Scientist: The target is a cold-shock domain (CSD) protein from an unclassified Mesorhizobium, and the sequence may cover just one domain.

Target sequence: MLTGRIINFTGRFGFIDADGMHIYFRASDCRCAPYRGDLVRYDVDESGGRPRAINVRPVKSVAISEADRVFGRA

Starting minibinder, 77 residues: NHMDVDATTGREAYEAVMERIRQEGIPIEDNMEFKAPMSNGNEADMILDFKTRRAYVAVYDEDDEEIEELELTIHLQ

Computed backbone of the complex, before any changes:
């Protein structure tokens, strides 16, 4: 499980800090509105030459993740 | 942070933001972000990472489409 904290976000792109490494992300790759300081999960997409965080979503309660699986994916 | 700039390219927008920071004595933080509406109607989004001395700039047109992207080294002297 890849996790990190959002360190900045212009409204269109930003970076996630994962143990001192800064991972680029775009707003279009976020499931929810990203905010500075948010703890997030993400996957890494290396297809564009530079690693990019995709499927960026909050690391909130386990209940939210389970609800997404049961209710939000019908 | 919003900062109107007289610029037509991403590099010009970056240089204008850096000049404004110096002229106005804006405190430098390890990581700063700006949205800079440009004089040609475009908008430059930038992240200034002063810890690593890297700047990441993307320019968007009036249709919110990215038309320019660049990475720069920040020179503080």
């Amino acid at each position: 499980m890849l996790t990190g904290r959002i360190i900045n976000f212009t409204g269109r792109f930003g970076f996630i800090d994962a143990d001192g490494m800064h991972i680029y992300f775009r707003a279009s790759d976020c499931r929810c509105a990203p905010y500075r300081g948010d703890l997030v999960r993400y996957d890494v997409d290396e297809s564009g030459g530079r690693p990019r965080a995709i499927n960026v979503r909050p690391v909130k309660s386990v209940a939210i993740s389970e609800a997404d699986r049961v209710f939000g994916r019908a | 942070n919003h900062m109107d700039v007289d610029a037509t390219t991403g590099r010009e927008a970056y240089e204008a933001v850096m000049e404004r920071i110096r002229q106005e004595g804006i405190p430098i933080e390890d990581n700063m972000e700006f949205k800079a509406p440009m004089s040609n109607g475009n908008e430059a989004d930038m992240i200034l990472d002063f810890k690593t001395r890297r700047a990441y700039v993307a320019v968007y047109d009036e249709d919110d489409e990215e038309i320019e992207e660049l990475e720069l080294t920040i020179h503080l002297q």

What is the site like?

Colleague: It lies mostly on the target's strands, with aromatic F13, F15 and Y24, polar N8, T10 and H22, and arginines including R12, R26, R36 and R50. The binder meets it chiefly with its own strands. The structures here are computed models, so every effect on binding is a prediction rather than a measurement.

Scientist: The first trial makes Y56H/A58M/E69Y in the starting design. How does it fare?

Colleague: It is expected to be a stronger binder and becomes the current lead. On the binder's third strand, H56 keeps the tyrosine's contact with target F13 and F15, and M58, like the alanine, rests against F13. On the fourth, E69 only grazes target R50, whereas Y69 lies against it and forms a hydrogen bond. That is a plausible source of the gain, though this trial doesn't separate the mutations.

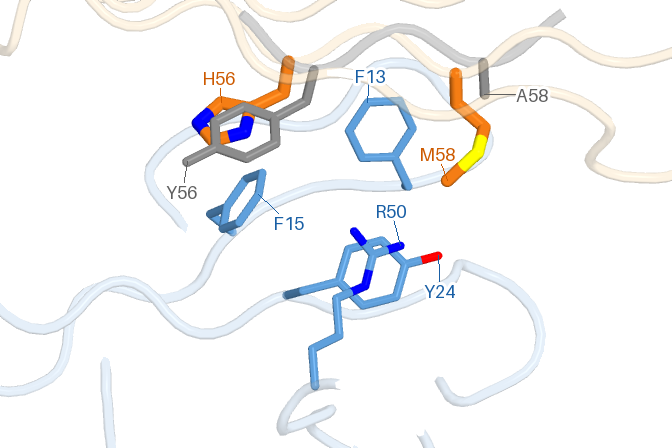
Y56H and A58M near target F13, F15, Y24 and R50, with old side chains gray, new ones orange and target residues blue. Here and below, any dashes link polar atoms that lie close in one sampled model; the discussion ignores those that don't recur across predictions.

Scientist: What does E43D/E66R do to that lead?

Colleague: Expect a much weaker binder. On the second strand, D43 retains the glutamate's salt bridge to target R12. In a binder loop, however, E66 pairs with target R26, and R66 gives that up, merely brushing Y24. Binder N31 also stops packing against target N8. I suspect the charge reversal, but the shorter acid could contribute.

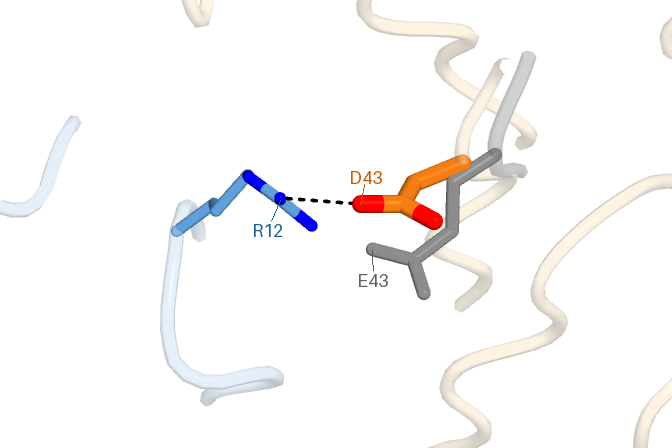
E43D beside target R12.

Scientist: And E62K?

Colleague: Predicted binding is essentially unchanged, so the lead stays. This loop position makes no lasting target contact as either glutamate or lysine, which probably explains why it tolerates the opposite charge.

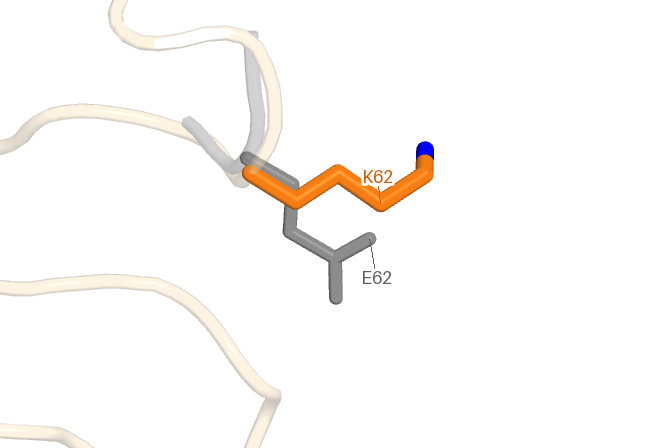
E62K, with no target residue near enough to draw.

Scientist: What happens with Y69P?

Colleague: That variant is expected to be a weaker binder. Proline loses both the hydrogen bond and the packing with target R50. It also lacks a backbone NH and fits poorly in strands, so it may disturb the binder itself.

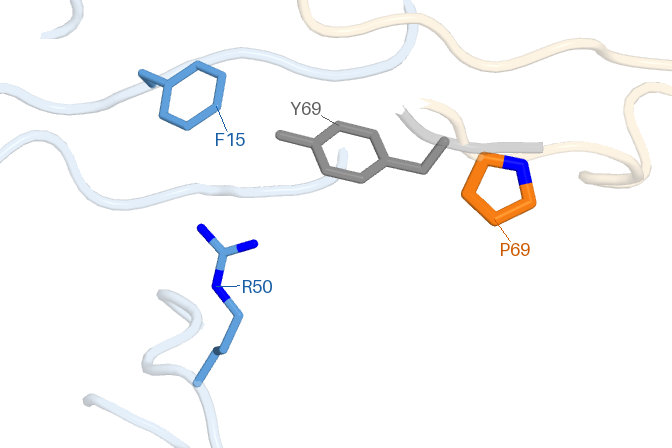
Y69P with target F15 and R50.

Scientist: How about E29W/D45V?

Colleague: A far weaker binder is expected, and the complex can't be modelled reliably. In the lead, loop residue E29 only skims target R36, but D45 on the second strand hydrogen-bonds to T10, sits against T10 and F13, and forms a salt bridge with R12. Valine can't supply those polar interactions, although the bulky tryptophan may share the blame.

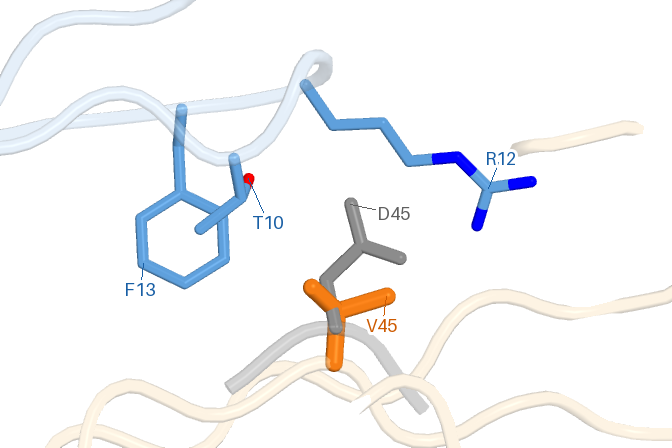
D45V among target T10, R12 and F13.

Scientist: What is the outcome for E33D?

Colleague: It should be a weaker binder, by prediction. From the first strand, E33 stretches along target N8, F9 and T10, hydrogen-bonds to the F9 backbone and pairs with R36. Aspartate keeps only the T10 contact, and binder N31 loses its packing on N8. The charge is identical, so reach appears to matter here.

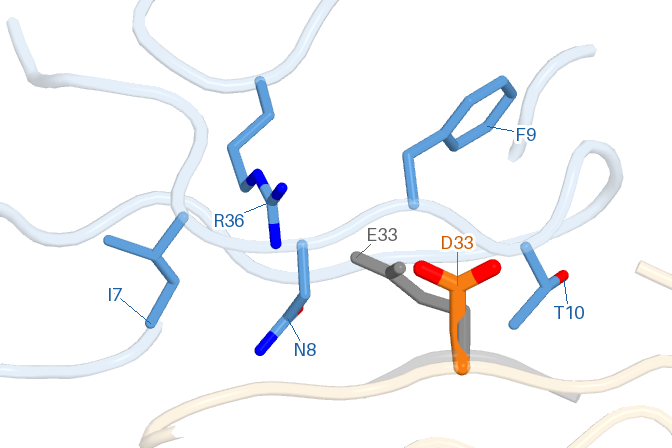
E33D with target I7, N8, F9, T10 and R36.

Scientist: And D49E?

Colleague: It is expected to bind about as well as the lead, and isn't kept. D49, on the second strand, hardly reaches target H22 in the lead, while the longer glutamate hydrogen-bonds to both H22 and N8. Such bonds may simply replace those the groups would make with water.

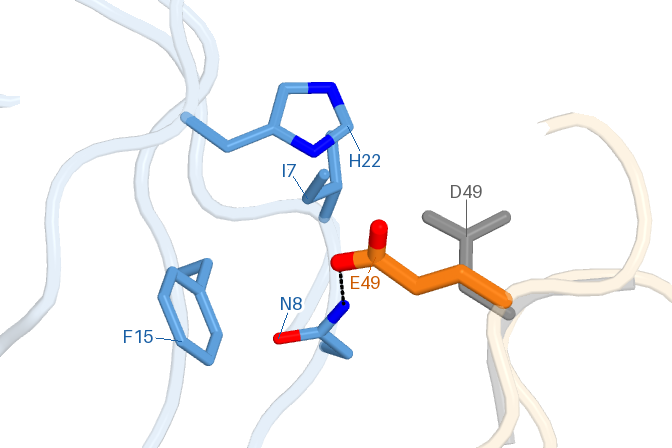
D49E near target I7, N8, F15 and H22.

Scientist: Where does N31Q/T52N leave us?

Colleague: With a new lead, expected to be a stronger binder. On the first strand, Q31 preserves the asparagine's hydrogen bond to target N8 and the backbone hydrogen bond to R36, though not its packing against N8. Loop position 52 only grazes target H22 before and after. These contacts don't explain the gain, but both mutations carry forward.

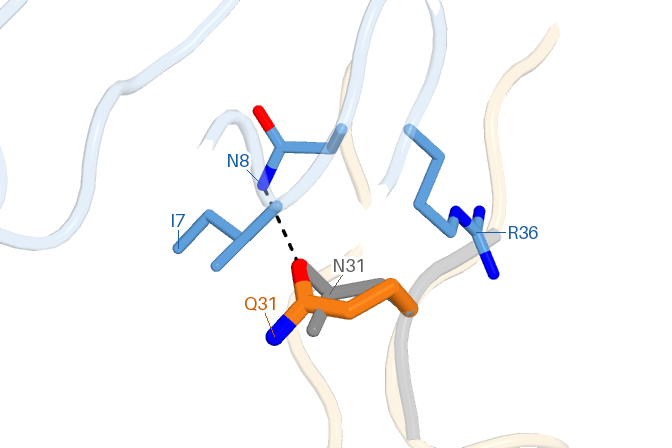
N31Q with target I7, N8 and R36.

Scientist: What does Y69Q give?

Colleague: A weaker binder is the expectation. Glutamine can form hydrogen bonds, yet here it scarcely touches target R50, which the tyrosine both packs against and bonds to. Polarity alone seems insufficient; a flat ring probably gives the arginine a better surface to lie on.

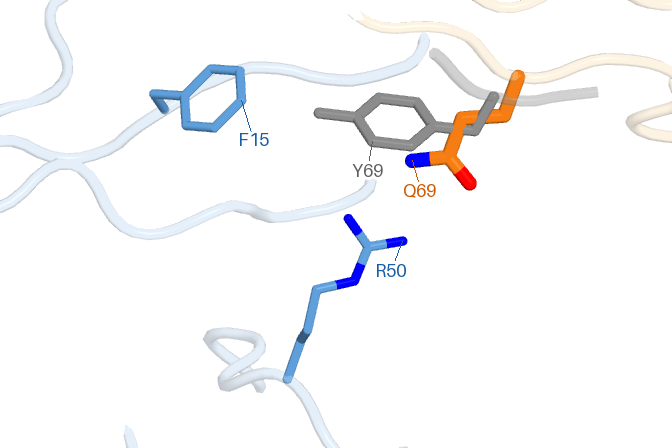
Y69Q beside target F15 and R50.

Scientist: How does M46T compare?

Colleague: It is expected to be a stronger binder, and takes over as the current lead. Either side chain at this second-strand position makes only glancing contact with target T10. Elsewhere, binder Q31 gains packing against target I7, while binder I47 loses it against G14. Threonine favors strands, so it may help indirectly by settling the binder's sheet.

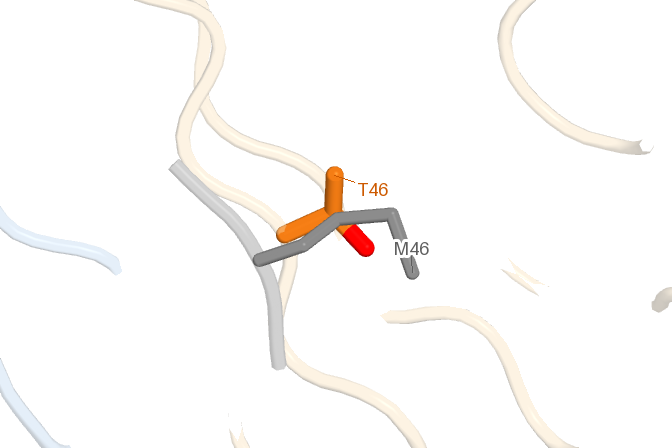
M46T, with no target residue close enough to show.

Scientist: Now M58W/Y60H?

Colleague: The prediction is a much weaker binder, with no dependable bound arrangement. In the lead, M58 nestles against target F13 and Y24, and Y60, on the same strand, lies against R12. Rigid tryptophan may not fit where flexible methionine does, and histidine offers the arginine a smaller ring. Either could be responsible.

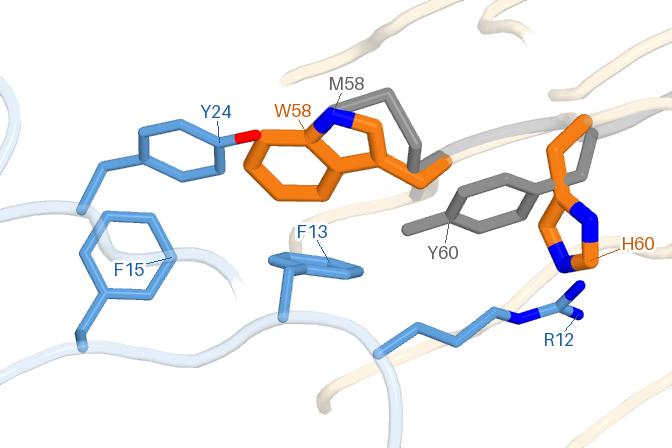
M58W and Y60H, overlaid on the earlier design's pose, with target R12, F13, F15 and Y24.

Scientist: What about E33W/E43R?

Colleague: This pair is expected to make a far weaker binder, and its placement on the target is uncertain. The lead's E33 bonds to the target's F9 backbone and pairs with R36, while E43 pairs with R12. Neither replacement can form those salt bridges, and the added arginine would probably repel R12.

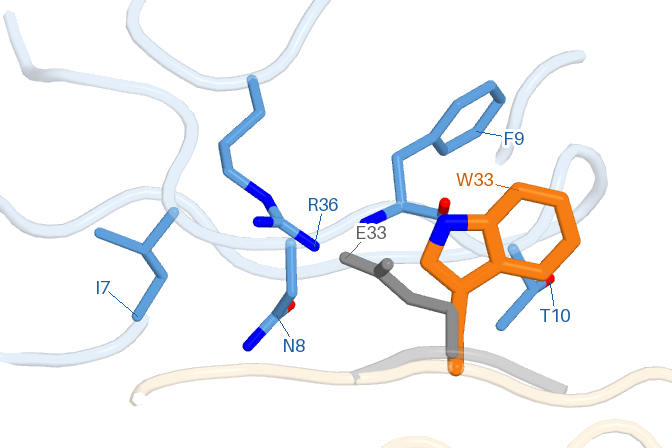
E33W, placed on the earlier design's pose, near target I7, N8, F9, T10 and R36.

Scientist: And E43W/H56I?

Colleague: Again a much weaker binder is expected, without a trustworthy model of the complex. Tryptophan removes the acid that pairs with target R12. Isoleucine puts a branched side chain where histidine, like tyrosine before it, presents a ring to target F13 and F15. Both losses could matter.

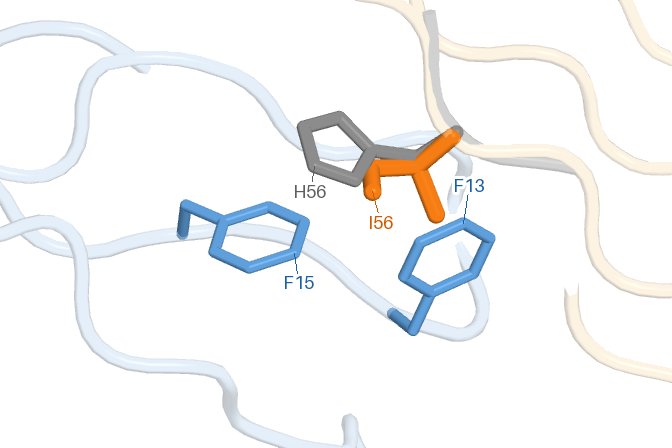
H56I, superimposed on the earlier design's pose, with target F13 and F15.

Scientist: What does E43R do alone?

Colleague: By itself it is expected to yield a far weaker binder. The salt bridge to target R12 gives way to positive charges close together, and binder D45 loses its own bridge to R12. So the apparent repulsion also disrupts a neighbor. This mutation could account for much of the E33W/E43R result, leaving the cost of W33 unknown.

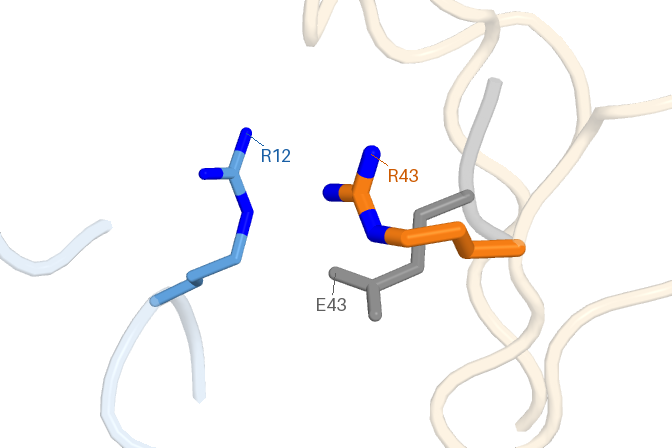
E43R next to target R12.

Scientist: How does Q31F/M58L/E66I turn out?

Colleague: It is predicted to be a much weaker binder, with no convincing placement. Phenylalanine can't make Q31's side-chain hydrogen bond to target N8. Isoleucine can't reproduce E66's hydrogen bond to Y24 or salt bridge to R26. Leucine may also fit F13 and Y24 differently from methionine. Losing the polar contacts is a reasonable explanation, but no mutation is isolated.

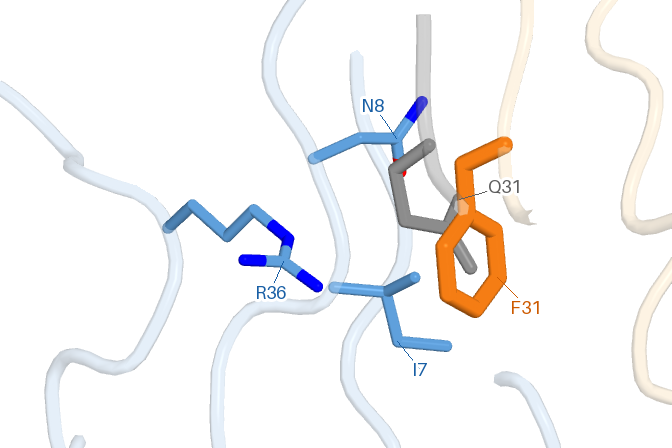
Q31F with target I7, N8 and R36.

Scientist: What comes of E29Q/Q31P/Y69F?

Colleague: A far weaker binder, the models suggest. Q29 loses the faint contact with target R36. P31 still touches N8, but loses the I7 packing and the hydrogen bonds to N8 and R36. F69 packs against F13, Y24 and R50, yet lacks the hydroxyl to bond with R50. Binder E66 gains packing on R26, while both it and M58 lose their interactions with Y24. The new packing apparently can't offset these losses.

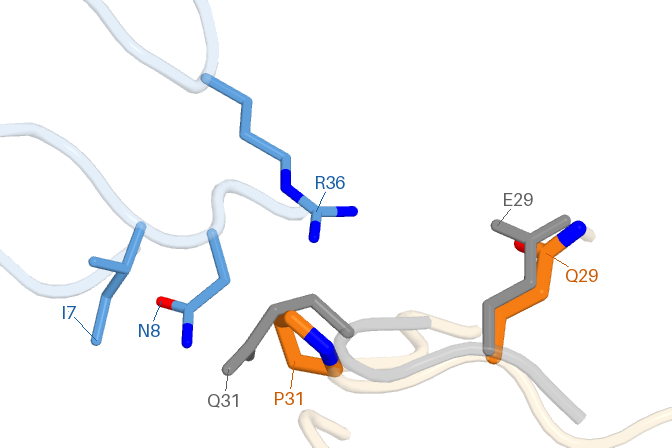
Q31P and E29Q near target I7, N8 and R36.

Scientist: And Q31R/K35I/E66A?

Colleague: That combination is expected to be a much weaker binder, and no reliable complex emerges. Replacing first-strand K35 removes a positive charge near target R12, which might help in isolation. But R31 brings one to a position that bonds with target R36, and alanine can't reach E66's partners, Y24 and R26. Any benefit seems to be swamped.

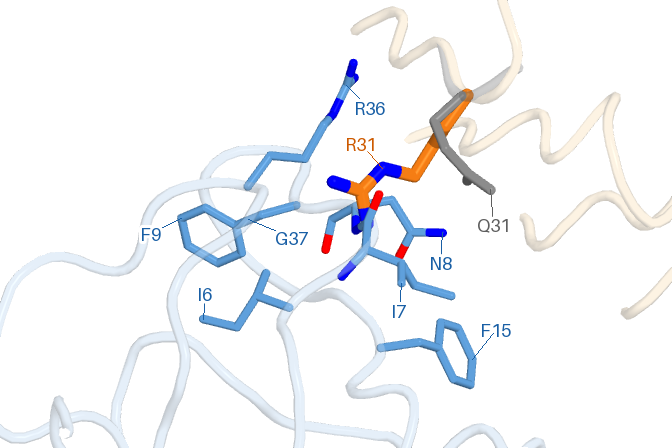
Q31R, laid onto the earlier design's pose, with nearby target residues including I7, N8 and R36.

Scientist: What is predicted for Q31K/D45N/Y69K?

Colleague: A far weaker binder, whose bound position is unresolved. Lysines replace residues that hydrogen-bond to target N8, R36 and R50, while asparagine removes the charge D45 offers to R12. Every mutation makes the binder more positive against an arginine-rich surface, a likely problem, though their shares can't be separated.

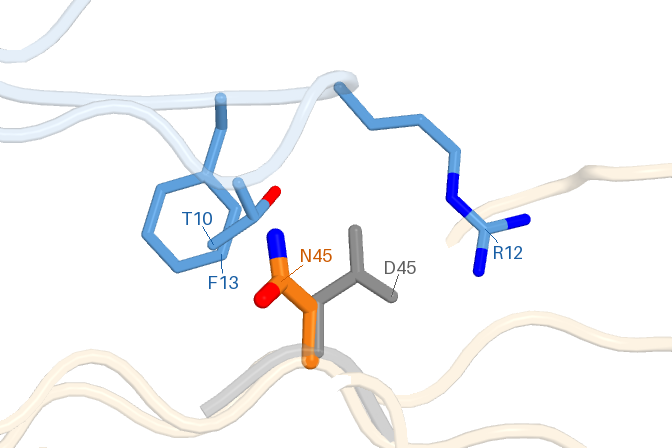
D45N, set on the earlier design's pose, among target T10, R12 and F13.

Scientist: How does T46S/Y69E fare?

Colleague: It is expected to be a weaker binder. Serine, like threonine, barely reaches target T10. E69 trades the tyrosine's packing and hydrogen bond for a salt bridge with R50, and binder D45 and I47 gain packing on R12 and G14 respectively. The result fits a preference for tyrosine even over a complementary charge, although serine's lower strand propensity may contribute.

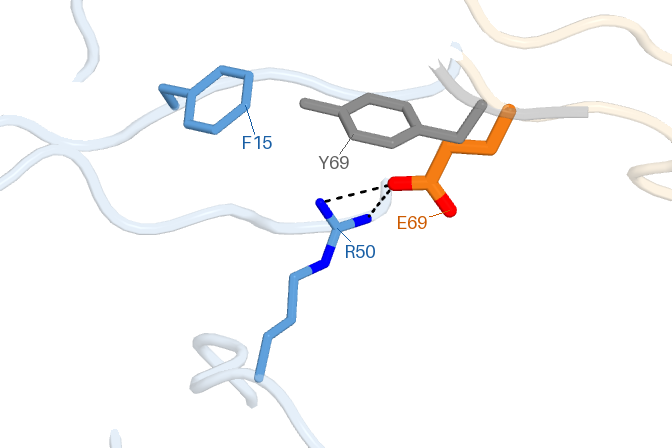
Y69E with target F15 and R50.

Scientist: Which design comes out best overall?

Colleague: The lead established by M46T, carrying N31Q/M46T/T52N/Y56H/A58M/E69Y. It is expected to be a much stronger binder than the start, and its interface is modelled with confidence.

Final sequence: NHMDVDATTGREAYEAVMERIRQEGIPIEDQMEFKAPMSNGNEADTILDFKNRRAHVMVYDEDDEEIEYLELTIHLQ

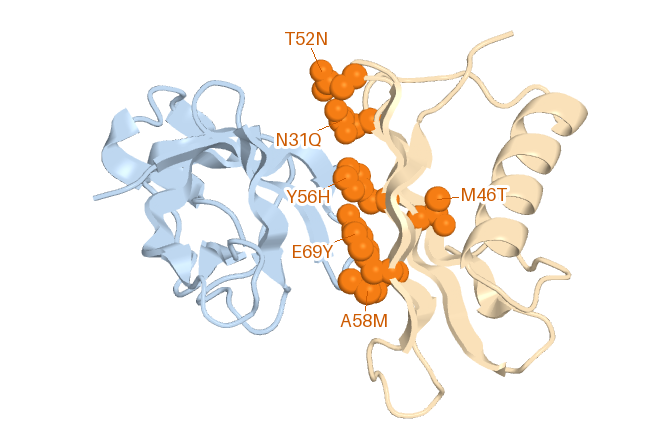
The whole final complex, with the target pale blue, the binder pale orange and side chains that differ from the start as orange spheres.

Scientist: So what does this target want from a binder?

Colleague: The predictions favor acids facing its arginines: binder E43, D45 and D64 around R12, E66 at R26, and E33 at R36. The evidence is most direct for a negative rather than positive charge at 43 and for glutamate's length at 33. At target R50 they favor tyrosine at 69, offering both a ring and a hydrogen bond.

Between those charges, the best model covers target F13, F15 and Y24 with binder I47, H56 and M58, and rests Y60 against R12, though these positions aren't tested individually. An amide at 31 bonds to target N8, and threonine at 46 seems to help indirectly.

The predictions argue against adding positive charge near the arginines, putting proline in the contacting strands, and swapping polar anchors for hydrophobic side chains. Positions 49 and 62 tolerate the mutations tried, and an extra hydrogen bond alone doesn't guarantee stronger predicted binding.